Interviewer: The binder, a nanobody, covers a strand-built face of a cupin type-2 domain-containing protein, with aromatic side chains, a largely hydrophobic pocket and histidine-bearing loops.

The target sequence is: MNKENLTKKLKEEGFVNVYEWHDEPDTEYPEHAHKGAAALYILEGGVALDIGDEKIELREGDRFDVPAGKSHTAKVGSTGCIFLVGEMIEGDS

The starting nanobody, numbered sequentially like the target, is: DVQLQESGGGLVQAGGSLRLSCAASGSSISGFFVGWWRQAPGKEREFVARIRVGGSPLLADSVKGRFTISIDSAENTLALQMNRLKPEDTAVYYCFAFGFGMYWGQGTQVTVSS

The two are predicted to dock like this:
Amino acid sequence: MNKENLTKKLKEEGFVNVYEWHDEPDTEYPEHAHKGAAALYILEGGVALDIGDEKIELREGDRFDVPAGKSHTAKVGSTGCIFLVGEMIEGDS
Amino acid sequence: DVQLQESGGGLVQAGGSLRLSCAASGSSISGFFVGWWRQAPGKEREFVARIRVGGSPLLADSVKGRFTISIDSAENTLALQMNRLKPEDTAVYYCFAFGFGMYWGQGTQVTVSS
Repeated sequence: MNKENLTKKLKEEGFVNVYEWHDEPDTEYPEHAHKGAAALYILEGGVALDIGDEKIELREGDRFDVPAGKSHTAKVGSTGCIFLVGEMIEGDS
Repeated sequence: DVQLQESGGGLVQAGGSLRLSCAASGSSISGFFVGWWRQAPGKEREFVARIRVGGSPLLADSVKGRFTISIDSAENTLALQMNRLKPEDTAVYYCFAFGFGMYWGQGTQVTVSS
């Protein structure tokens, strides 16, 4: 996937913060939720999500949008994961 | 939810130092990557540094050797020590916590005069 084209697409969809995030193998994220929606594109590797009592596995080329306010956990796969993340920012505090 | 509040910004002469702090509340930052992004006028936000409890810090190439990031999990805070500041470091610095999505602080202005 061409990162520049994906970034443009996410901005056209209304995501205002678009950034690349690199995780080492087996990185774990505790349960949390965000006020704004987030789009996740997997550029390399993979990650497993637990969200709404569902287990979702994402691999290179997959996109998943985390709904605003939806609680989830994540565990990065054994080969690591590189994400392109688009976020809709809630207003300033 | 994690709430983040930056402090320590200000005006400093080139070559000087400044220490930013970020206090987190709502949840422990031990499960998050925490760090700093910055945004200069008219530019996109730029990654500066991140760290996780028990992990090695990661700094952007433009600040390596000049900035140091630290985390105090007991106080639920993180800090950015900025040395040998340059006018190009002028920006609003945003504290962040990443846990498969971002929490952002309000930002603190750093201005480096020549």

What do the outcomes rest on?

Designer: Both the complex structures and the binding effects read from them are computed, not measured.

Interviewer: In the first trial, would M102G hurt how the nanobody sticks?

Designer: No, it's predicted to help, and it carries forward. This CDR3 methionine lies against the target's Y19, W21 and E87. Glycine gives up that packing, keeps the backbone hydrogen bond to E87 and adds another to Y19. Binder F96 and F98 also gain packing, so the loop perhaps settles closer.

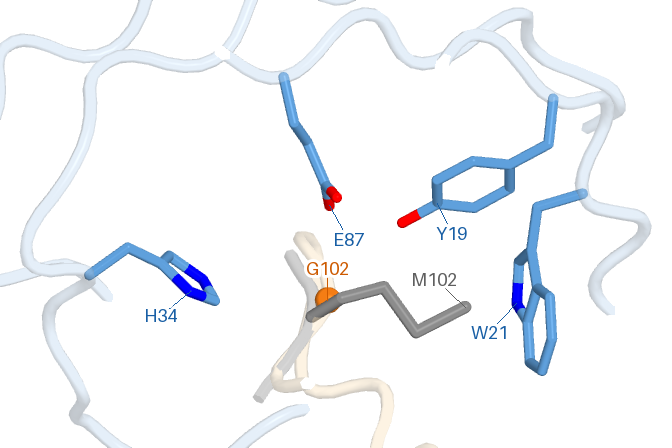
M102G beside target Y19, W21, H34 and E87, with the old side chain gray, the new residue orange and the target blue. In every panel, a dashed line is a polar contact in that particular model; the discussion ignores those that don't recur across predictions.

Interviewer: Is R50E worth synthesizing for tighter binding?

Designer: No, it's expected to bind worse than the best design so far. Either CDR2 side chain touches target W21, but glutamate cannot donate the hydrogen bond that arginine makes to the target's H22 backbone.

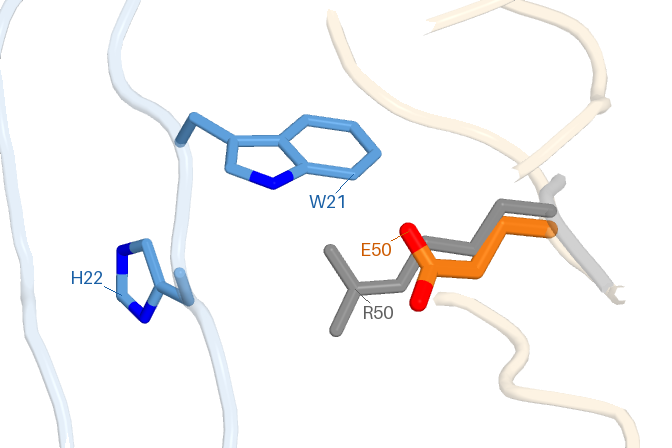
R50E beside target W21 and H22.

Interviewer: Briefly, how does G101Y change binding?

Designer: It boosts predicted binding and joins M102G. This CDR3 glycine only grazes the target. Tyrosine nestles against target H34, G36, A37, A38, V66 and E87, and hydrogen-bonds to G36's backbone, while its own backbone bonds to H34. That apparently outweighs binder F98 losing contact with target F83.

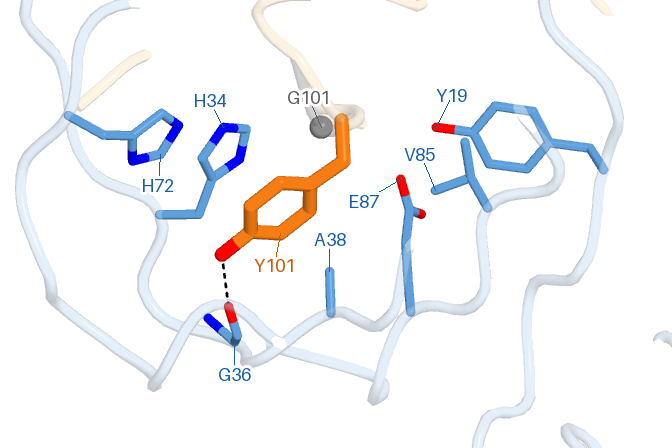
G101Y among target H34, G36, A38 and E87.

Interviewer: Tighter or looser after S27N?

Designer: Neither, really, in the prediction. This CDR1 position makes no lasting target contact with either side chain, and serine stays.

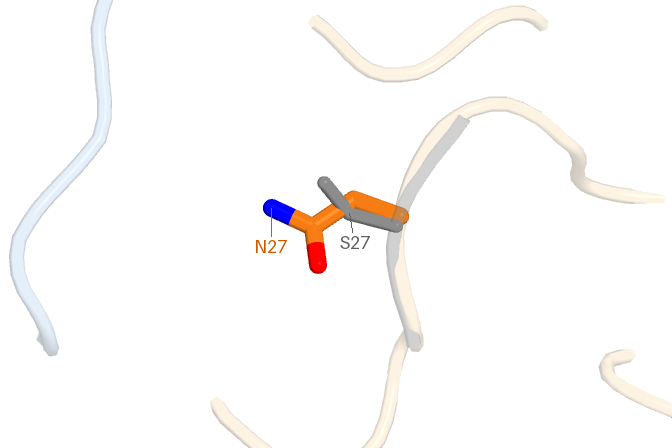
S27N, with no target residue near enough to draw.

Interviewer: Would F96W hurt binding?

Designer: Yes, it's predicted to hurt badly. At the base of CDR3, phenylalanine rests against target Y19 and W21. The tryptophan variant cannot be placed reliably, so crowding by the larger ring is only a guess.

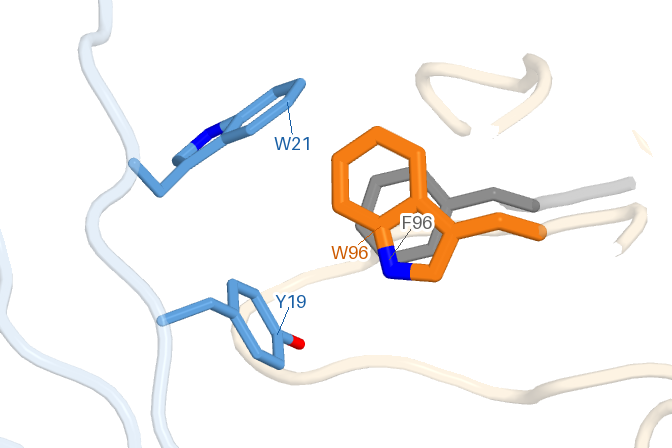
F96W beside target Y19 and W21.

Interviewer: Is F96T worth making?

Designer: No, predicted binding is far worse. Threonine keeps no stable contact with target Y19 or W21, presumably being too short. Together, these trials suggest a spot sized for phenylalanine.

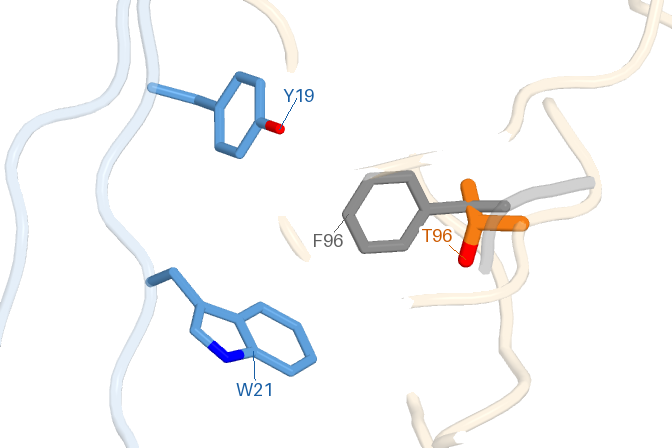
F96T beside target Y19 and W21.

Interviewer: What does F98N do to binding?

Designer: It erodes predicted binding. This CDR3 ring meets the target's aromatic Y19, W21 and Y29, whereas small, polar asparagine retains only W21. Binder R45 gains a hydrogen bond to target N17, and binder Y101 reaches target H72, but these seem not to compensate.

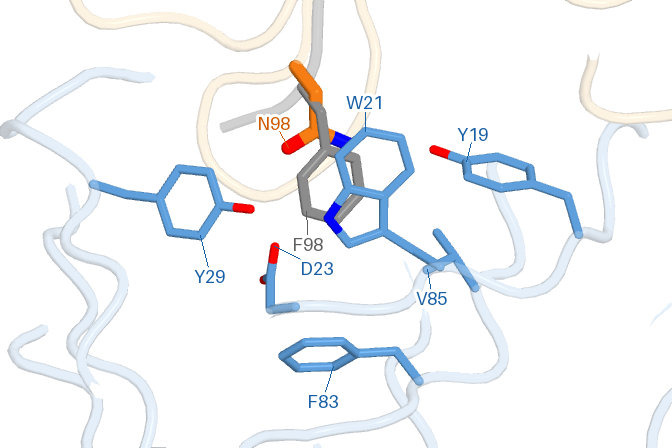
F98N among target Y19, W21 and Y29.

Interviewer: Tighter or looser with Y101R?

Designer: Neither, as modelled, so tyrosine stays. Arginine still lies against target H34 and bonds to G36's backbone, but sheds tyrosine's other contacts. Elsewhere, binder D1 gains a hydrogen bond to target K35, while binder E44 loses its salt bridge to target K11 and binder Y103 its bond to target A33. The contacts don't fully explain the tie.

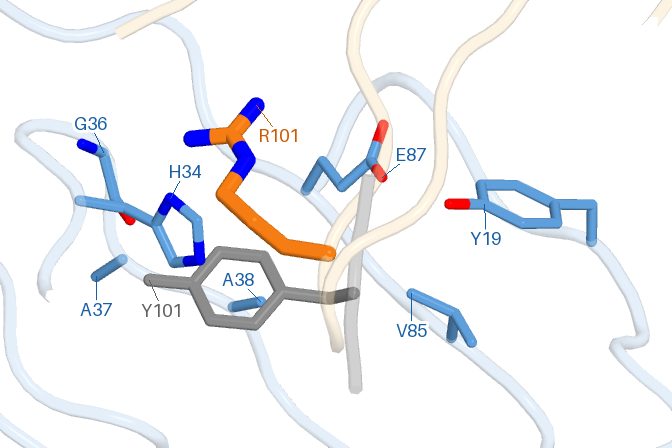
Y101R among target H34, G36, A38 and E87.

Interviewer: Would Y101E weaken the nanobody's hold?

Designer: Yes, a large loss is predicted. Glutamate touches target H34 and hydrogen-bonds to H72, but lacks the G36 bond that tyrosine and arginine share. Its negative charge may also be unwelcome near target E87.

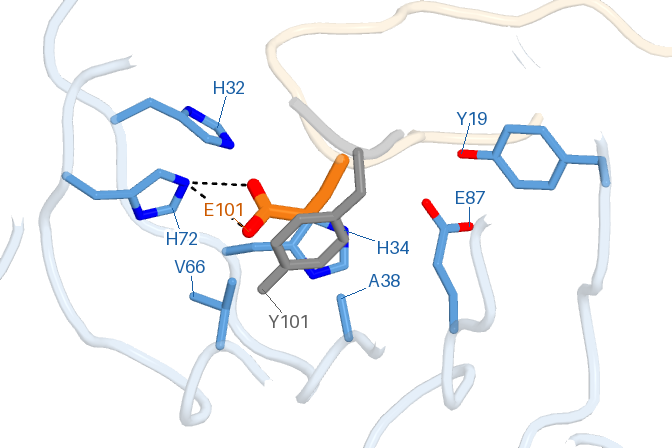
Y101E among target H34, H72 and E87.

Interviewer: Does R52Y merit synthesis?

Designer: No, it's predicted to bind worse. The CDR2 arginine hydrogen-bonds to the backbone of target E28, while tyrosine finds no persistent contact. A long, flexible donor probably reaches that backbone more easily than a rigid ring.

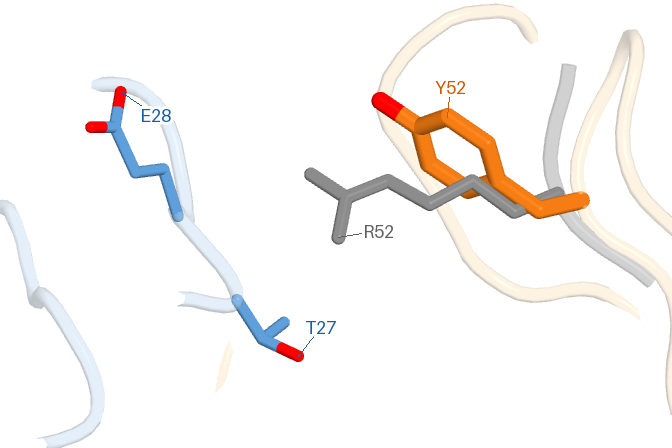
R52Y beside target T27 and E28.

Interviewer: What does Y103A do?

Designer: It sharply erodes modelled binding. This CDR3 tyrosine leans on target H32 and H34 and bonds to A33's backbone. Alanine merely brushes H34, and binder F96 loses contact with target Y19. The ring plausibly braces CDR3 against the target's loop.

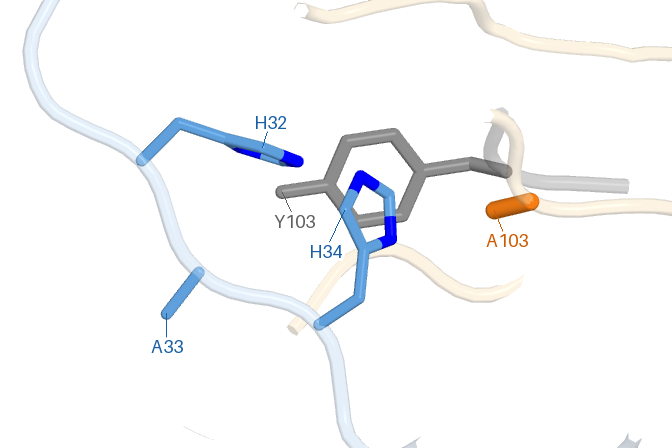
Y103A beside target H32, A33 and H34.

Interviewer: Is binding tighter or looser after F100Y?

Designer: Much looser, by prediction. This CDR3 phenylalanine fills the pocket formed by target L40, V47, L49, V66, H72, A74 and F83. The tyrosine variant has no dependable placement; perhaps the mostly oily cavity lacks room or a suitable partner for a hydroxyl.

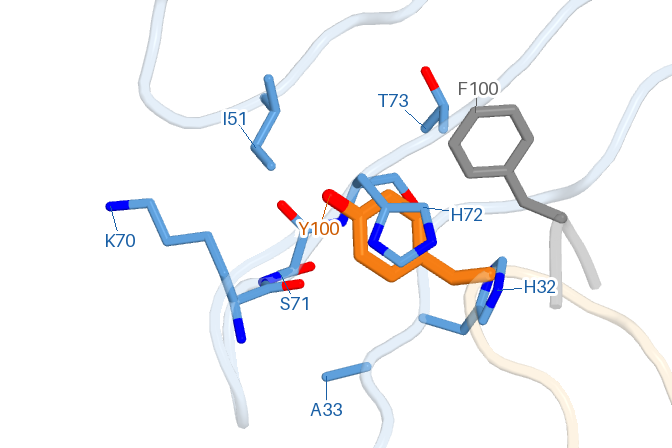
F100Y, overlaid on the earlier pose, near target H32, A33 and H72.

Interviewer: Would F100D hurt?

Designer: Yes, it's expected to hurt severely, and the bound arrangement is again uncertain. Aspartate removes the ring and offers a charge, which would likely be costly to bury in that pocket.

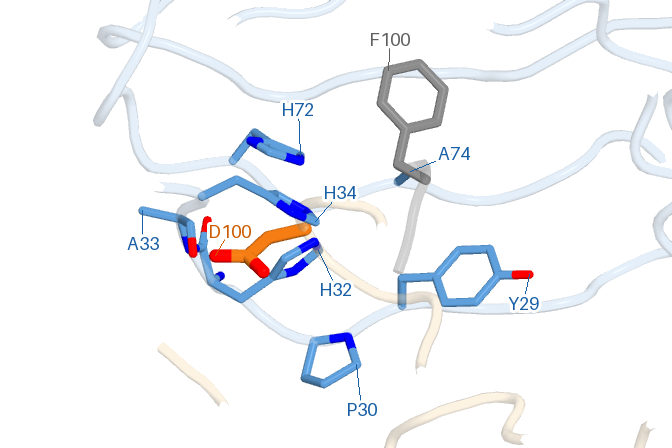
F100D, overlaid on the earlier pose, near target Y29, H32, H34 and H72.

Interviewer: Is G102L worth making for a tighter binder?

Designer: No, computed binding is far worse. In the best design so far, glycine's backbone bonds to target Y19, H34 and E87. Leucine yields no trustworthy complex. Its branched side chain may not fit a space that flexible methionine tolerates and glycine suits better.

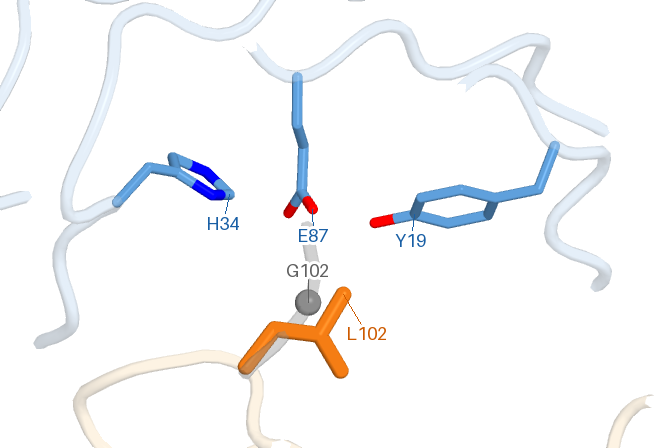
G102L beside target Y19, H34 and E87.

Interviewer: How does F32A change binding?

Designer: It greatly weakens predicted binding. This CDR1 phenylalanine sits against target H32, and with alanine the nanobody's position becomes uncertain. So modest a contact hardly explains so large a loss, though the ring might also support the binder's own loops.

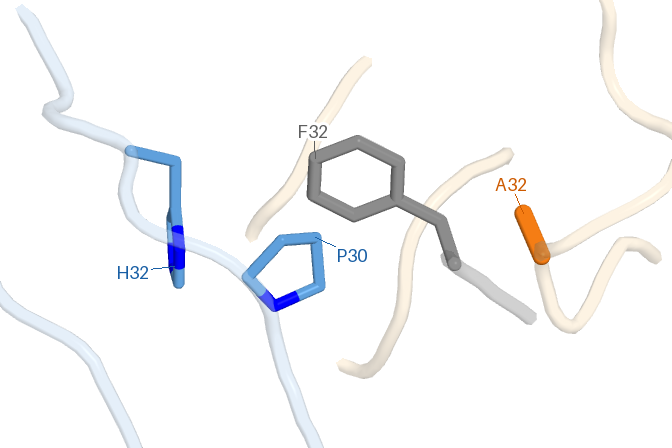
F32A beside target P30 and H32.

Interviewer: Tighter or looser after F98M?

Designer: Looser, in the prediction. Methionine keeps target Y19 and W21 but misses Y29, and binder F96 loses its contact with target Y19. Hydrophobicity alone seems insufficient here.

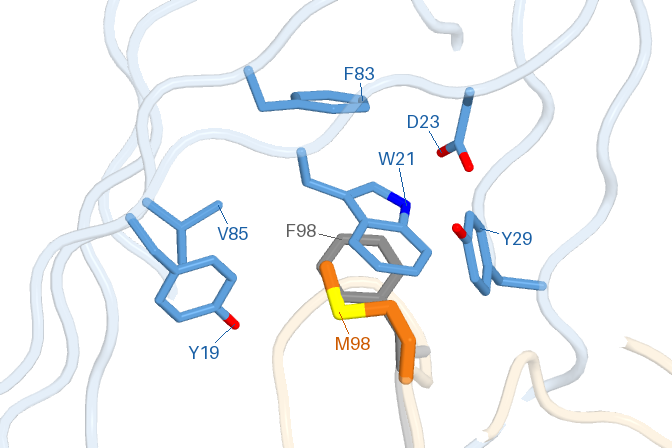
F98M among target Y19, W21 and Y29.

Interviewer: Would F98W hurt how it sticks?

Designer: No, it's predicted to help, and it is kept. Tryptophan retains target Y19, W21 and Y29, extends to D23, F83 and V85, and hydrogen-bonds to D23 and Y29. Binder W37 also picks up target W21, and binder Y101 target L40. A broad ring with a polar nitrogen seems to suit this site better than phenylalanine, methionine or asparagine.

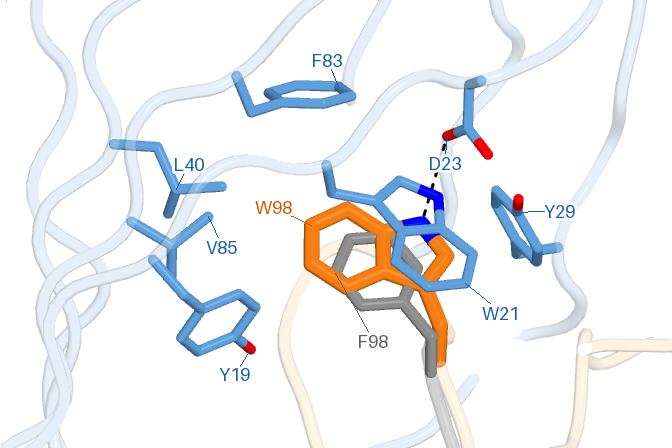
F98W among target Y19, W21, D23, Y29, F83 and V85.

Interviewer: Which design comes out best overall?

Designer: The one with the substitutions M102G, G101Y and F98W: DVQLQESGGGLVQAGGSLRLSCAASGSSISGFFVGWWRQAPGKEREFVARIRVGGSPLLADSVKGRFTISIDSAENTLALQMNRLKPEDTAVYYCFAWGFYGYWGQGTQVTVSS

It is predicted to bind far better than the starting nanobody, with moderate confidence in the modelled interface.

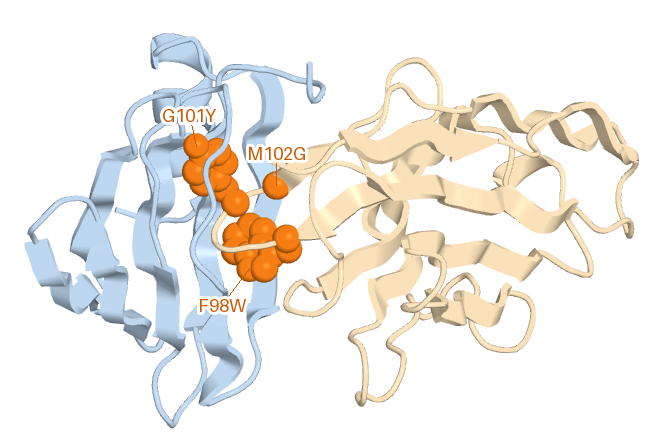
The final complex, with the target pale blue, the binder pale orange and the changed side chains as orange spheres.

Interviewer: So what does this target want from a binder?

Designer: The predictions favor an aromatic CDR3 fitted position by position. On the binder, that means phenylalanine at 100 for the pocket, phenylalanine at 96 and tryptophan at 98 for the aromatic face, and glycine at 102 for close backbone bonding. Position 101 suits a long hydrogen-bond donor, tyrosine or arginine, and 103 suits tyrosine. Outside CDR3, they favor keeping binder F32, along with R50 and R52 to reach the target's backbone.

They disfavor acidic residues at 50, 100 and 101, tyrosine at 52 or 100, tryptophan at 96, leucine at 102, and trading the rings at 32, 96, 98 or 103 for smaller, nonaromatic side chains.